# Designing a minibinder against the toxin RelE

Our target is the addiction module toxin RelE from Burkholderiales.

Target sequence: MAEPVYVVEGFRRWMRRQVLRDIDLCRAVAEMAGGLIDADLGSGLLKKRVARSGAGKSGGYRVLVANRRGGAWFFIDGFAKSSRANVSEKQLRLRRMAAMRLTAMTGGERQSALLEGELKEVDCDAKTEVRSN

Starting binder: VNNDEDIQLLFLIAILRFLRILRDFFEFLEEREEEEEEEEEEEEEDEEEKRRKKEKRKRKRKEDKEYEEKLVDEFEKEHELLEELQKALKQ

Backbone model:
């Protein structure tokens, strides 16, 4: 059984402006579960590059994801390289705090967040049978 | 620990507020990115128009910084509340 995958609402909103699809998120999770992470930023916060079609390393998206070993995955933040604003240490600390809280939620708390619309679930299990790359 | 259910409800509410503030912060950053793209596409040759736009951009950036600080303060406040509630739940 694969661990659940979520996005926070802000990430989903950002994602609608991109050519990034749920299958790309599922692929990124599989890669990270296998150890392919661009940076471990602490507190369960991970940085991962997601390639754009035909782009090199610098042409892809960067995403911030929260996960603790054996737990659910939460996409928190995403940005294209050309849109990079300076991220202060304070802003990075905020993302770490978010990662700590998201990964500490119980299943019931996650379900409540889904009902309130603050989290959205990414269905990676239904894509297993058509999961050809 | 007399009202564990009440404390658990308060904790859930705080988590949801925490997530809402995160959403607002992300939305703010997205809007800021859009504004930066518009500024880069300008090709202005009028000297007075350039000065007026530069002053307007400076004021806007100051306002954006103040709003960002407000959101950061709200986020940290909810984090502290969550810390207090977590201690009450002994988790």
């Amino acid at each position: 059984m694969a661990e659940p995958v979520y996005v926070v609402e802000g990430f989903r909103r950002w994602m609608r402006r991109q050519v990034l699809r749920d299958i790309d998120l599922c692929r990124a999770v599989a890669e990270m579960a296998g150890g392919l992470i661009d940076a471990d930023l602490g507190s369960g916060l991970l940085k991962k590059r997601v390639a754009r079609s035909g782009a090199g390393k610098s042409g892809g998206y960067r995403v911030l994801v929260a996960n603790r070993r054996g737990g659910a995955w939460f996409f928190i933040d995403g940005f294209a390289k050309s849109s990079r604003a300076n991220v202060s240490e304070k802003q990075l600390r905020l993302r770490r705090m978010a990662a700590m809280r998201l990964t500490a939620m119980t299943g019931g708390e996650r379900q409540s967040a889904l009902l309130e619309g603050e989290l959205k679930e990414v269905d990676c299990d239904a894509k297993t049978e058509v999961r050809s790359n | 620990v007399n009202n564990d259910e009440d404390i658990q409800l308060l904790f859930l509410i705080a988590i949801l507020r925490f997530l809402r503030i995160l959403r607002d912060f992300f939305e703010f950053l997205e809007e800021r990115e859009e504004e930066e793209e518009e500024e880069e596409e300008e090709e202005e040759e009028d000297e007075e128009e350039k000065r007026r736009k530069k002053e307007k951009r400076k004021r806007k950036r100051k306002e954006d910084k103040e709003y960002e600080e407000k959101l950061v303060d709200e986020f940290e406040k909810e984090h502290e509340l969550l810390e207090e509630l977590q201690k009450a739940l002994k988790q």

Nobody has made or assayed these binders, so every structure and outcome here is a prediction.

## The first helix

We begin with two replacements in the binder's first helix, I15L and L22Y. Ile15 rests on RelE's Met105, and Leu22 on its Val8.

The pair is predicted to boost binding greatly and gives us a new parent sequence. Leu15 keeps Met105 and adds RelE's Glu109. Tyr22 lies against the target's Ile76 and Ala98 and hydrogen-bonds to the Ile76 backbone. A ring tipped with a hydroxyl plausibly suits this greasy spot with an available backbone partner, though we cannot divide the credit.

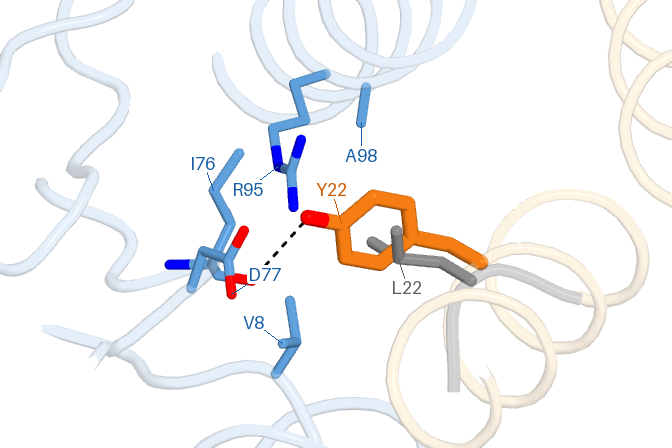
L22Y near RelE's Val8, Ile76 and Ala98, with the old side chain gray, the new one orange and target residues blue. Throughout, dashed lines are the polar contacts of just the one model drawn; some don't hold up in repeat predictions, and the text doesn't count them.

## Both helices and the flanks of the site

Next come E27I and, in the second helix, E68D and H79F. Glu27 forms a salt bridge with RelE's Arg13, and Glu68 hydrogen-bonds to its Gln91. His79 touches the target's Met97 and hydrogen-bonds to Arg101.

These are predicted to diminish binding, so we keep the parent sequence. Ile27 still touches Arg13 without the charge pairing, and the shorter Asp68 hardly reaches Gln91. Phe79 adds RelE's Met100 but cannot hydrogen-bond. Any of these lost polar links could be responsible.

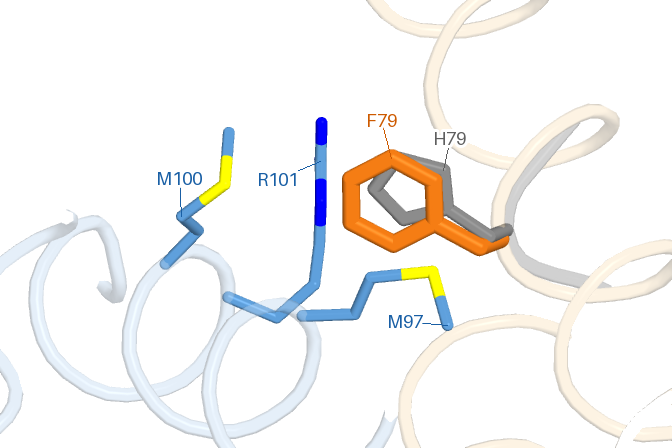
H79F beside RelE's Met97, Met100 and Arg101.

Now consider F18Q and E30H, both in the first helix. Phe18 covers RelE's Met97, Ala98 and Arg101, while Glu30 leans on its Trp14.

We get a predicted boost in binding and carry both forward. Gln18 hydrogen-bonds to Arg101. His30 stays on Trp14 and hydrogen-bonds to the target's Asp77 and Gly78 backbone. Histidine may fit because it offers a ring and polar groups together, although either replacement could supply the gain.

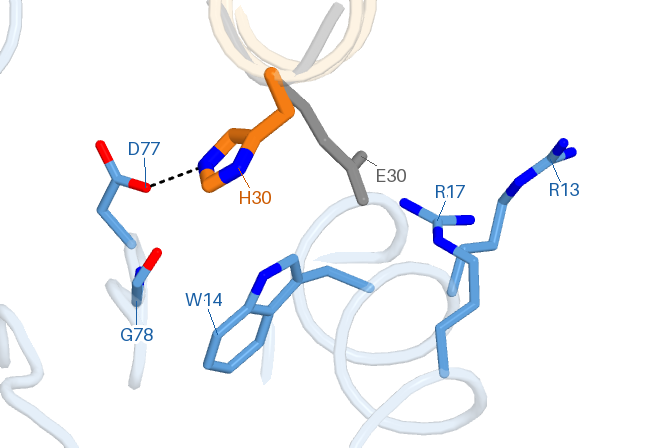
E30H among RelE's Trp14, Asp77 and Gly78.

The following round combines R32V, E34R and V72I. Arg32 grazes RelE's Gln91, Glu34 pairs with its Arg17, and Val72, on the second helix, touches its Leu94.

This trio is predicted to boost binding and joins the parent sequence. Neither Val32 nor Arg34 holds a lasting target contact, and Ile72 remains on Leu94. Perhaps the larger isoleucine fits more snugly, but the contacts do not really explain the gain.

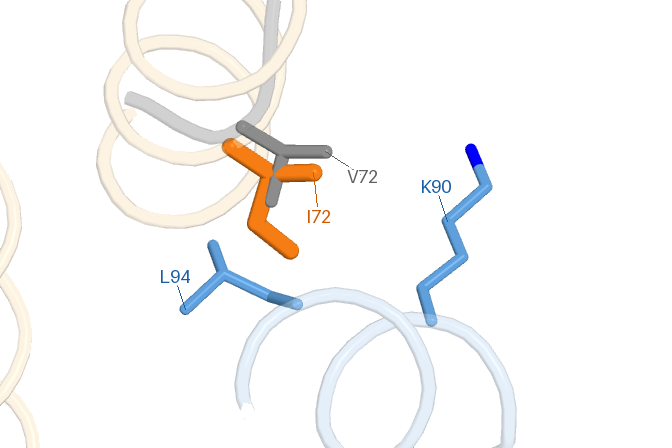
V72I next to RelE's Lys90 and Leu94.

What about E40D, D64L and H79F? Glu40 and Asp64 have no regular partner on RelE, while His79 still engages its Met97 and Arg101.

Predicted binding diminishes sharply, and we discard the set. The binder sits differently, with Phe79 on Met97 but no bond to Arg101; Asp40 and Leu64 remain unengaged. Two setbacks now share H79F, suggesting that the histidine's hydrogen bond matters, though neither isolates it.

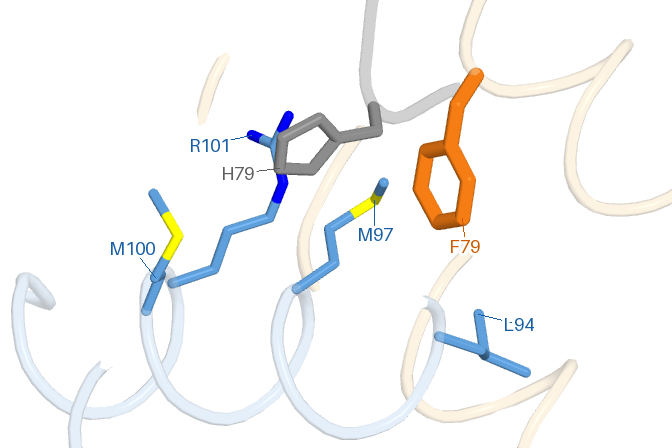
H79F with RelE's Leu94, Met97, Met100 and Arg101.

## Along the first helix, around RelE's Asp77 and Gln91

Let us turn to L29M and E36F. Leu29 lies against RelE's Gln91, and Glu36 makes no consistent contact.

Predicted binding is essentially unchanged, so the parent sequence stays. Met29 only brushes Gln91, Phe36 finds no partner, and the binder's Phe25 picks up RelE's Arg95. A close fit at position 29 seems dispensable.

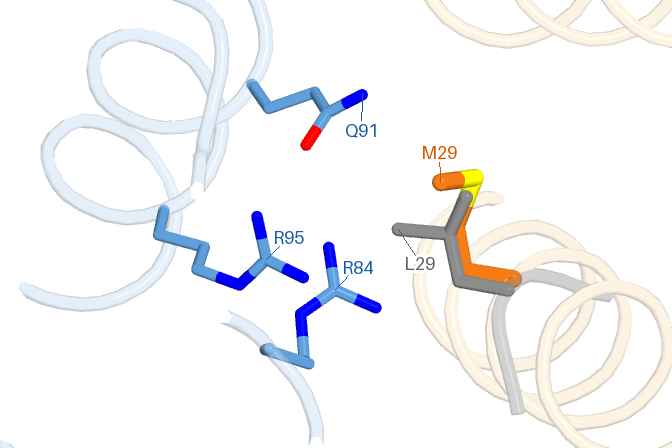
L29M near RelE's Arg84, Gln91 and Arg95.

Now take L19N and F26H. Leu19 contacts the target's Leu102 and Glu118, and Phe26 spreads across its Gly10, Phe11, Trp14, Ile76 and Asp77.

Together they are predicted to diminish binding greatly, and we leave them behind. Asn19 gives up Leu102 and hydrogen-bonds to RelE's Arg101, while the binder's His79 loses its own bond to that arginine. His26 bonds to Asp77 but leaves Phe11 and Ile76. Lost nonpolar packing is a likely cause, though this round cannot tell us at which position.

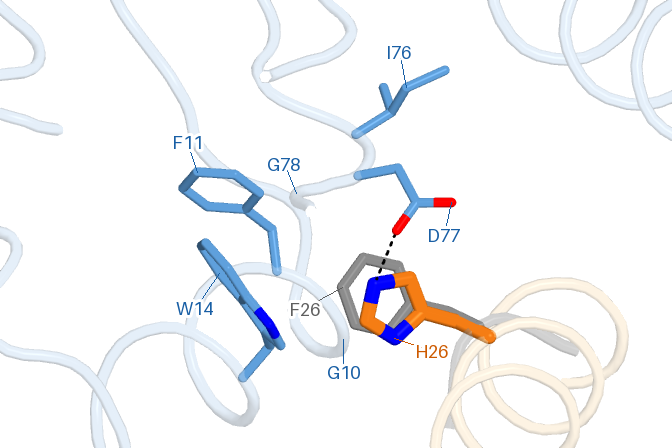
F26H amid RelE's Gly10, Phe11, Trp14, Ile76 and Asp77.

Position 26 changes again in F26E, paired with L29I. Phe26 covers that same broad patch, and Leu29 touches RelE's Gln91.

The prediction hardly moves, and neither is adopted. Glu26 sits near the like-charged Asp77 of RelE but forms a salt bridge with its Arg95, which may compensate. Ile29 only skims the target's Arg84 and Gln91. Since the phenylalanine can go, our suspicion for the previous round shifts toward L19N.

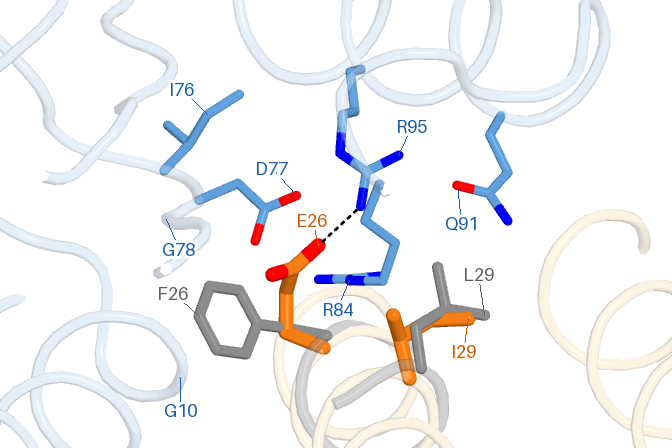
F26E and L29I with RelE's Asp77, Arg84, Gln91 and Arg95.

Next we have E40D and K87A, one on each helix. Neither Glu40 nor Lys87 stays in touch with the target.

Modelled binding holds level, leaving the parent sequence in place. The new residues are just as detached, which probably explains the result. The binder's Phe11 slips off RelE's Glu109 at no evident cost.

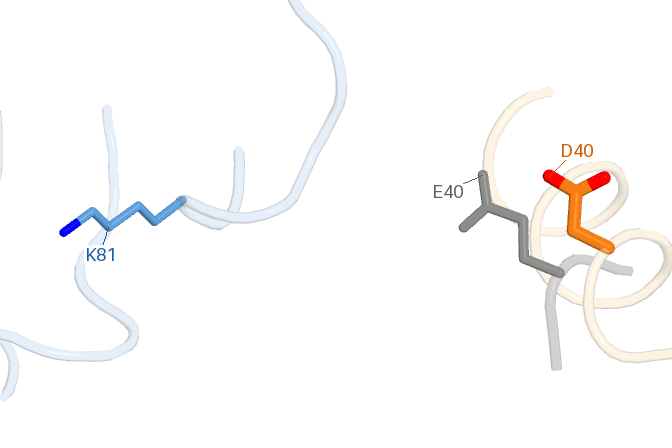
E40D shown with RelE's Lys81.

Here are F26V and E36F. Phe26 spans the patch around RelE's Trp14 and Asp77, whereas Glu36 is unengaged.

Binding is predicted to stay much the same, and we keep neither. Val26 retains just Gly10 and Asp77 of that patch, and Phe36 meets RelE's Arg84. The binder's Tyr22 gains a hydrogen bond to the target's Arg95, and His30 reaches its Phe79, possibly offsetting the missing ring.

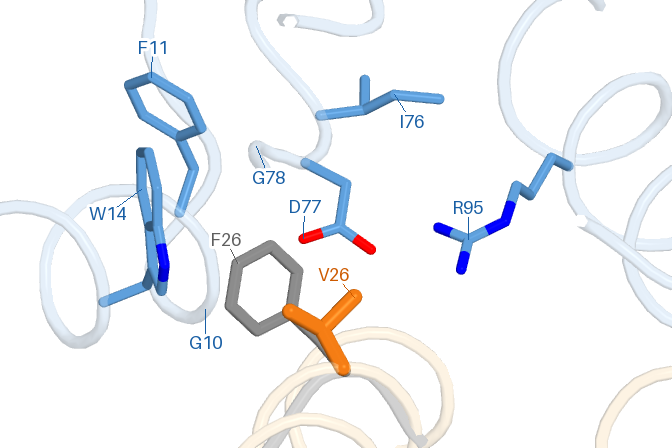
F26V facing RelE's Gly10, Phe11, Trp14 and Asp77.

This round brings L29Y, E33A and I72M. Leu29 touches RelE's Gln91, Glu33 forms a salt bridge with its Arg84, and Ile72 rests on its Leu94.

We see no real shift in predicted binding, so the parent sequence stands. Tyr29 adds the target's Phe79 and hydrogen-bonds to the Arg84 backbone, while Met72 stretches over its Lys90, Gln91 and Leu94. Ala33 forfeits the salt bridge. Gains and losses may cancel, or these contacts may simply count for little.

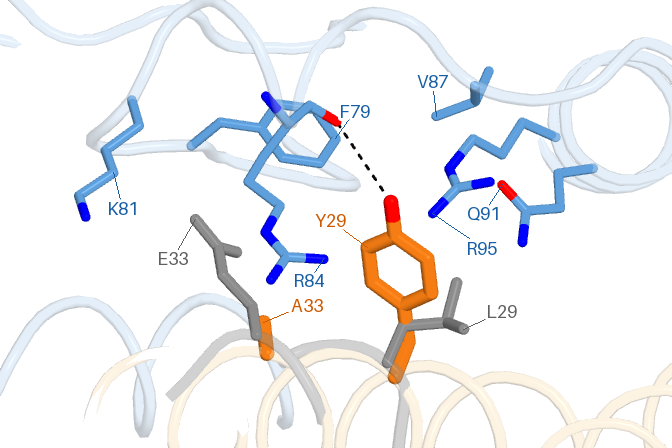
L29Y and E33A near RelE's Phe79, Arg84 and Gln91.

## RelE's Leu102 and Gly10 patches

Earlier in the first helix, we have L16Y, Q18N and L19R. Leu16 sits on RelE's Ala113 and Glu116, Gln18 bonds to its Arg101, and Leu19 meets its Leu102 and Glu118.

The combination is predicted to diminish binding severely and is dropped. The binder can no longer be placed reliably, so we have no new contacts to read. Plausibly, a bulky tyrosine and a charged arginine fit poorly where leucines lay. Notice that both polar replacements of Leu19 accompany large losses, though never alone.

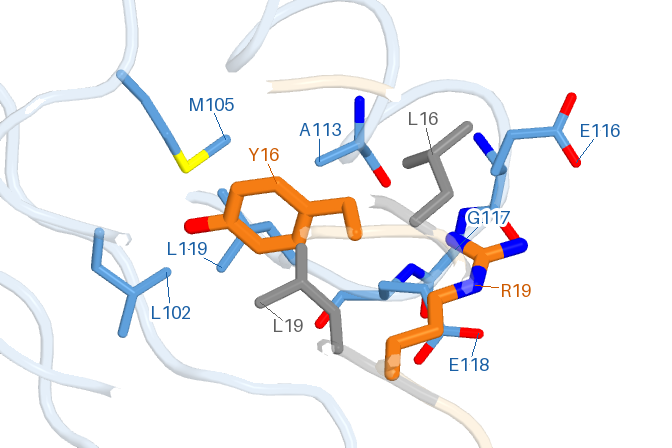
L19R and L16Y, laid onto the earlier design's pose, near RelE's Leu102, Ala113, Glu116 and Glu118.

Then come F26L and L29M, at the ring covering RelE's Gly10 patch and the leucine against its Gln91.

Computed binding is about equal, and we stay with the parent sequence. Leu26 holds Gly10 and Asp77 on the target, Met29 scarcely reaches Gln91, and the binder's Tyr22 and Phe25 settle against RelE's Arg95. Again, a smaller footprint at position 26 appears sufficient.

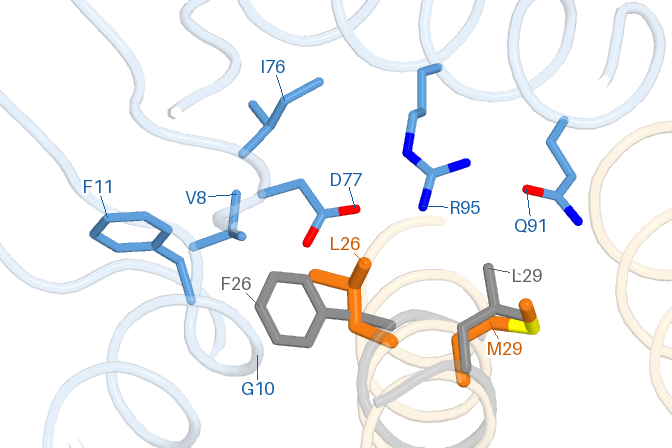
F26L and L29M beside RelE's Gly10, Asp77, Gln91 and Arg95.

## RelE's Arg101 and Arg13

Let us look at E40D with E83N. Glu40 has no settled partner, while Glu83, on the second helix, forms a salt bridge with RelE's Arg101.

The predicted effect on binding is neutral, and neither carries forward. Asp40 stays free, Asn83 hydrogen-bonds to Arg101, and the binder's Gln18 loses its bond there. Apparently neither that bond nor the charge at position 83 is essential.

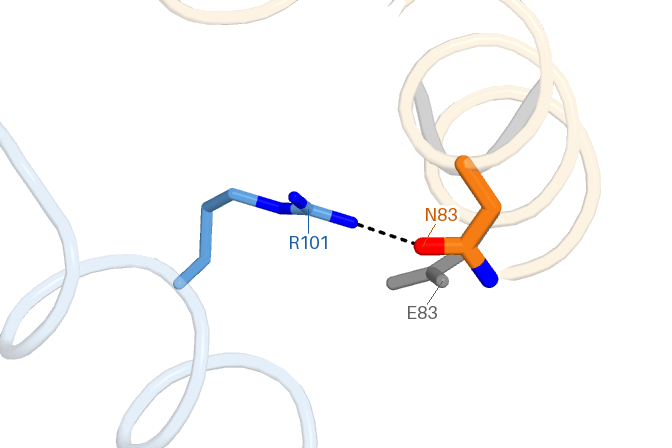
E83N opposite RelE's Arg101.

Now we pair F26S with E27V. Phe26 lies over RelE's Gly10, Phe11 and neighbors, and Glu27 pairs with its Arg13.

Expected binding remains about where it was, as does the parent sequence. Ser26 and Val27 make only glancing contact, while the binder's Tyr22 gains RelE's Arg95. So a side chain can look thoroughly engaged and yet, it seems, contribute little.

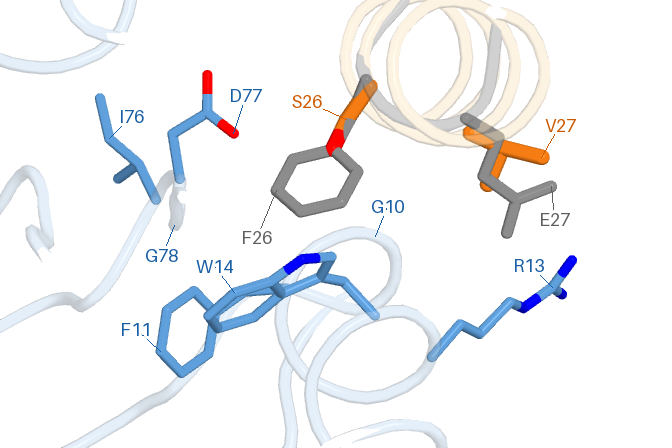
F26S and E27V near RelE's Gly10, Phe11, Arg13 and Asp77.

## RelE's Ser112 and the Met97 helix

Consider L12F and F75L. Leu12 touches RelE's Ser112, and Phe75, on the second helix, covers its Leu94, Met97 and Ala98.

These are predicted to diminish binding greatly, and we retain the parent sequence. Phe12 adds the target's Glu109, but Leu75 keeps only Leu94. The binder's Leu15, Gln18 and Tyr22 also lose contacts. Uncovering a nonpolar patch is a reasonable explanation, though extra bulk at position 12 could contribute.

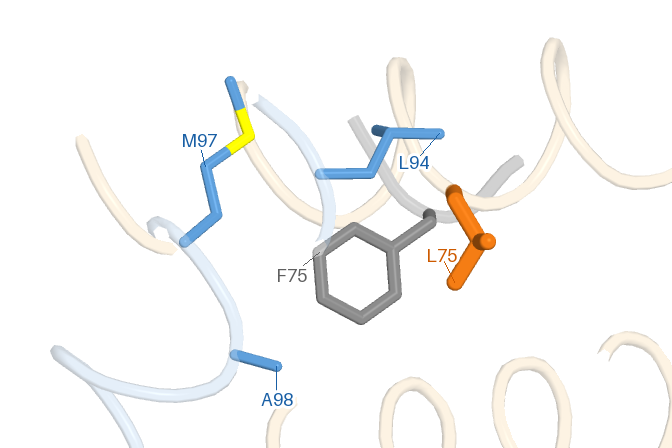
F75L against RelE's Leu94, Met97 and Ala98.

## The whole interface

Our best design carries I15L, F18Q, L22Y, E30H, R32V, E34R and V72I, which together are predicted to boost binding greatly over the start, with a confidently modelled interface.

Final binder: VNNDEDIQLLFLIALLRQLRIYRDFFEFLHEVEREEEEEEEEEEEDEEEKRRKKEKRKRKRKEDKEYEEKLIDEFEKEHELLEELQKALKQ

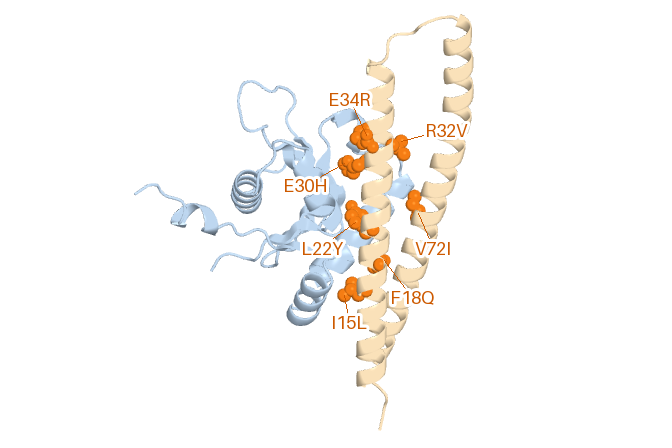
The final complex, with RelE pale blue, the binder pale orange and side chains changed from the start as orange spheres.

So what does RelE want? Our replacements came in groups, so each assignment is an inference. On the binder's first helix, the predictions favor leucines at 12, 15, 16 and especially 19, along the target surface from Leu102 to Glu118. They favor rings that also hydrogen-bond: Tyr22 to RelE's Ile76 backbone, and His30 to its Asp77 and Gly78.

On the second helix, they favor a nonpolar residue at 72 and phenylalanine at 75, around the target's Leu94. RelE's Arg101 appears best served by polar neighbors, with glutamine at 18 and particularly histidine at 79.

Binder positions 26, 29 and 36 tolerate variety without predicted gain. The things to avoid, on these predictions, are polar or charged residues at 19, phenylalanine at 79, a smaller side chain at 75, and possibly bulky rings at 12 and 16.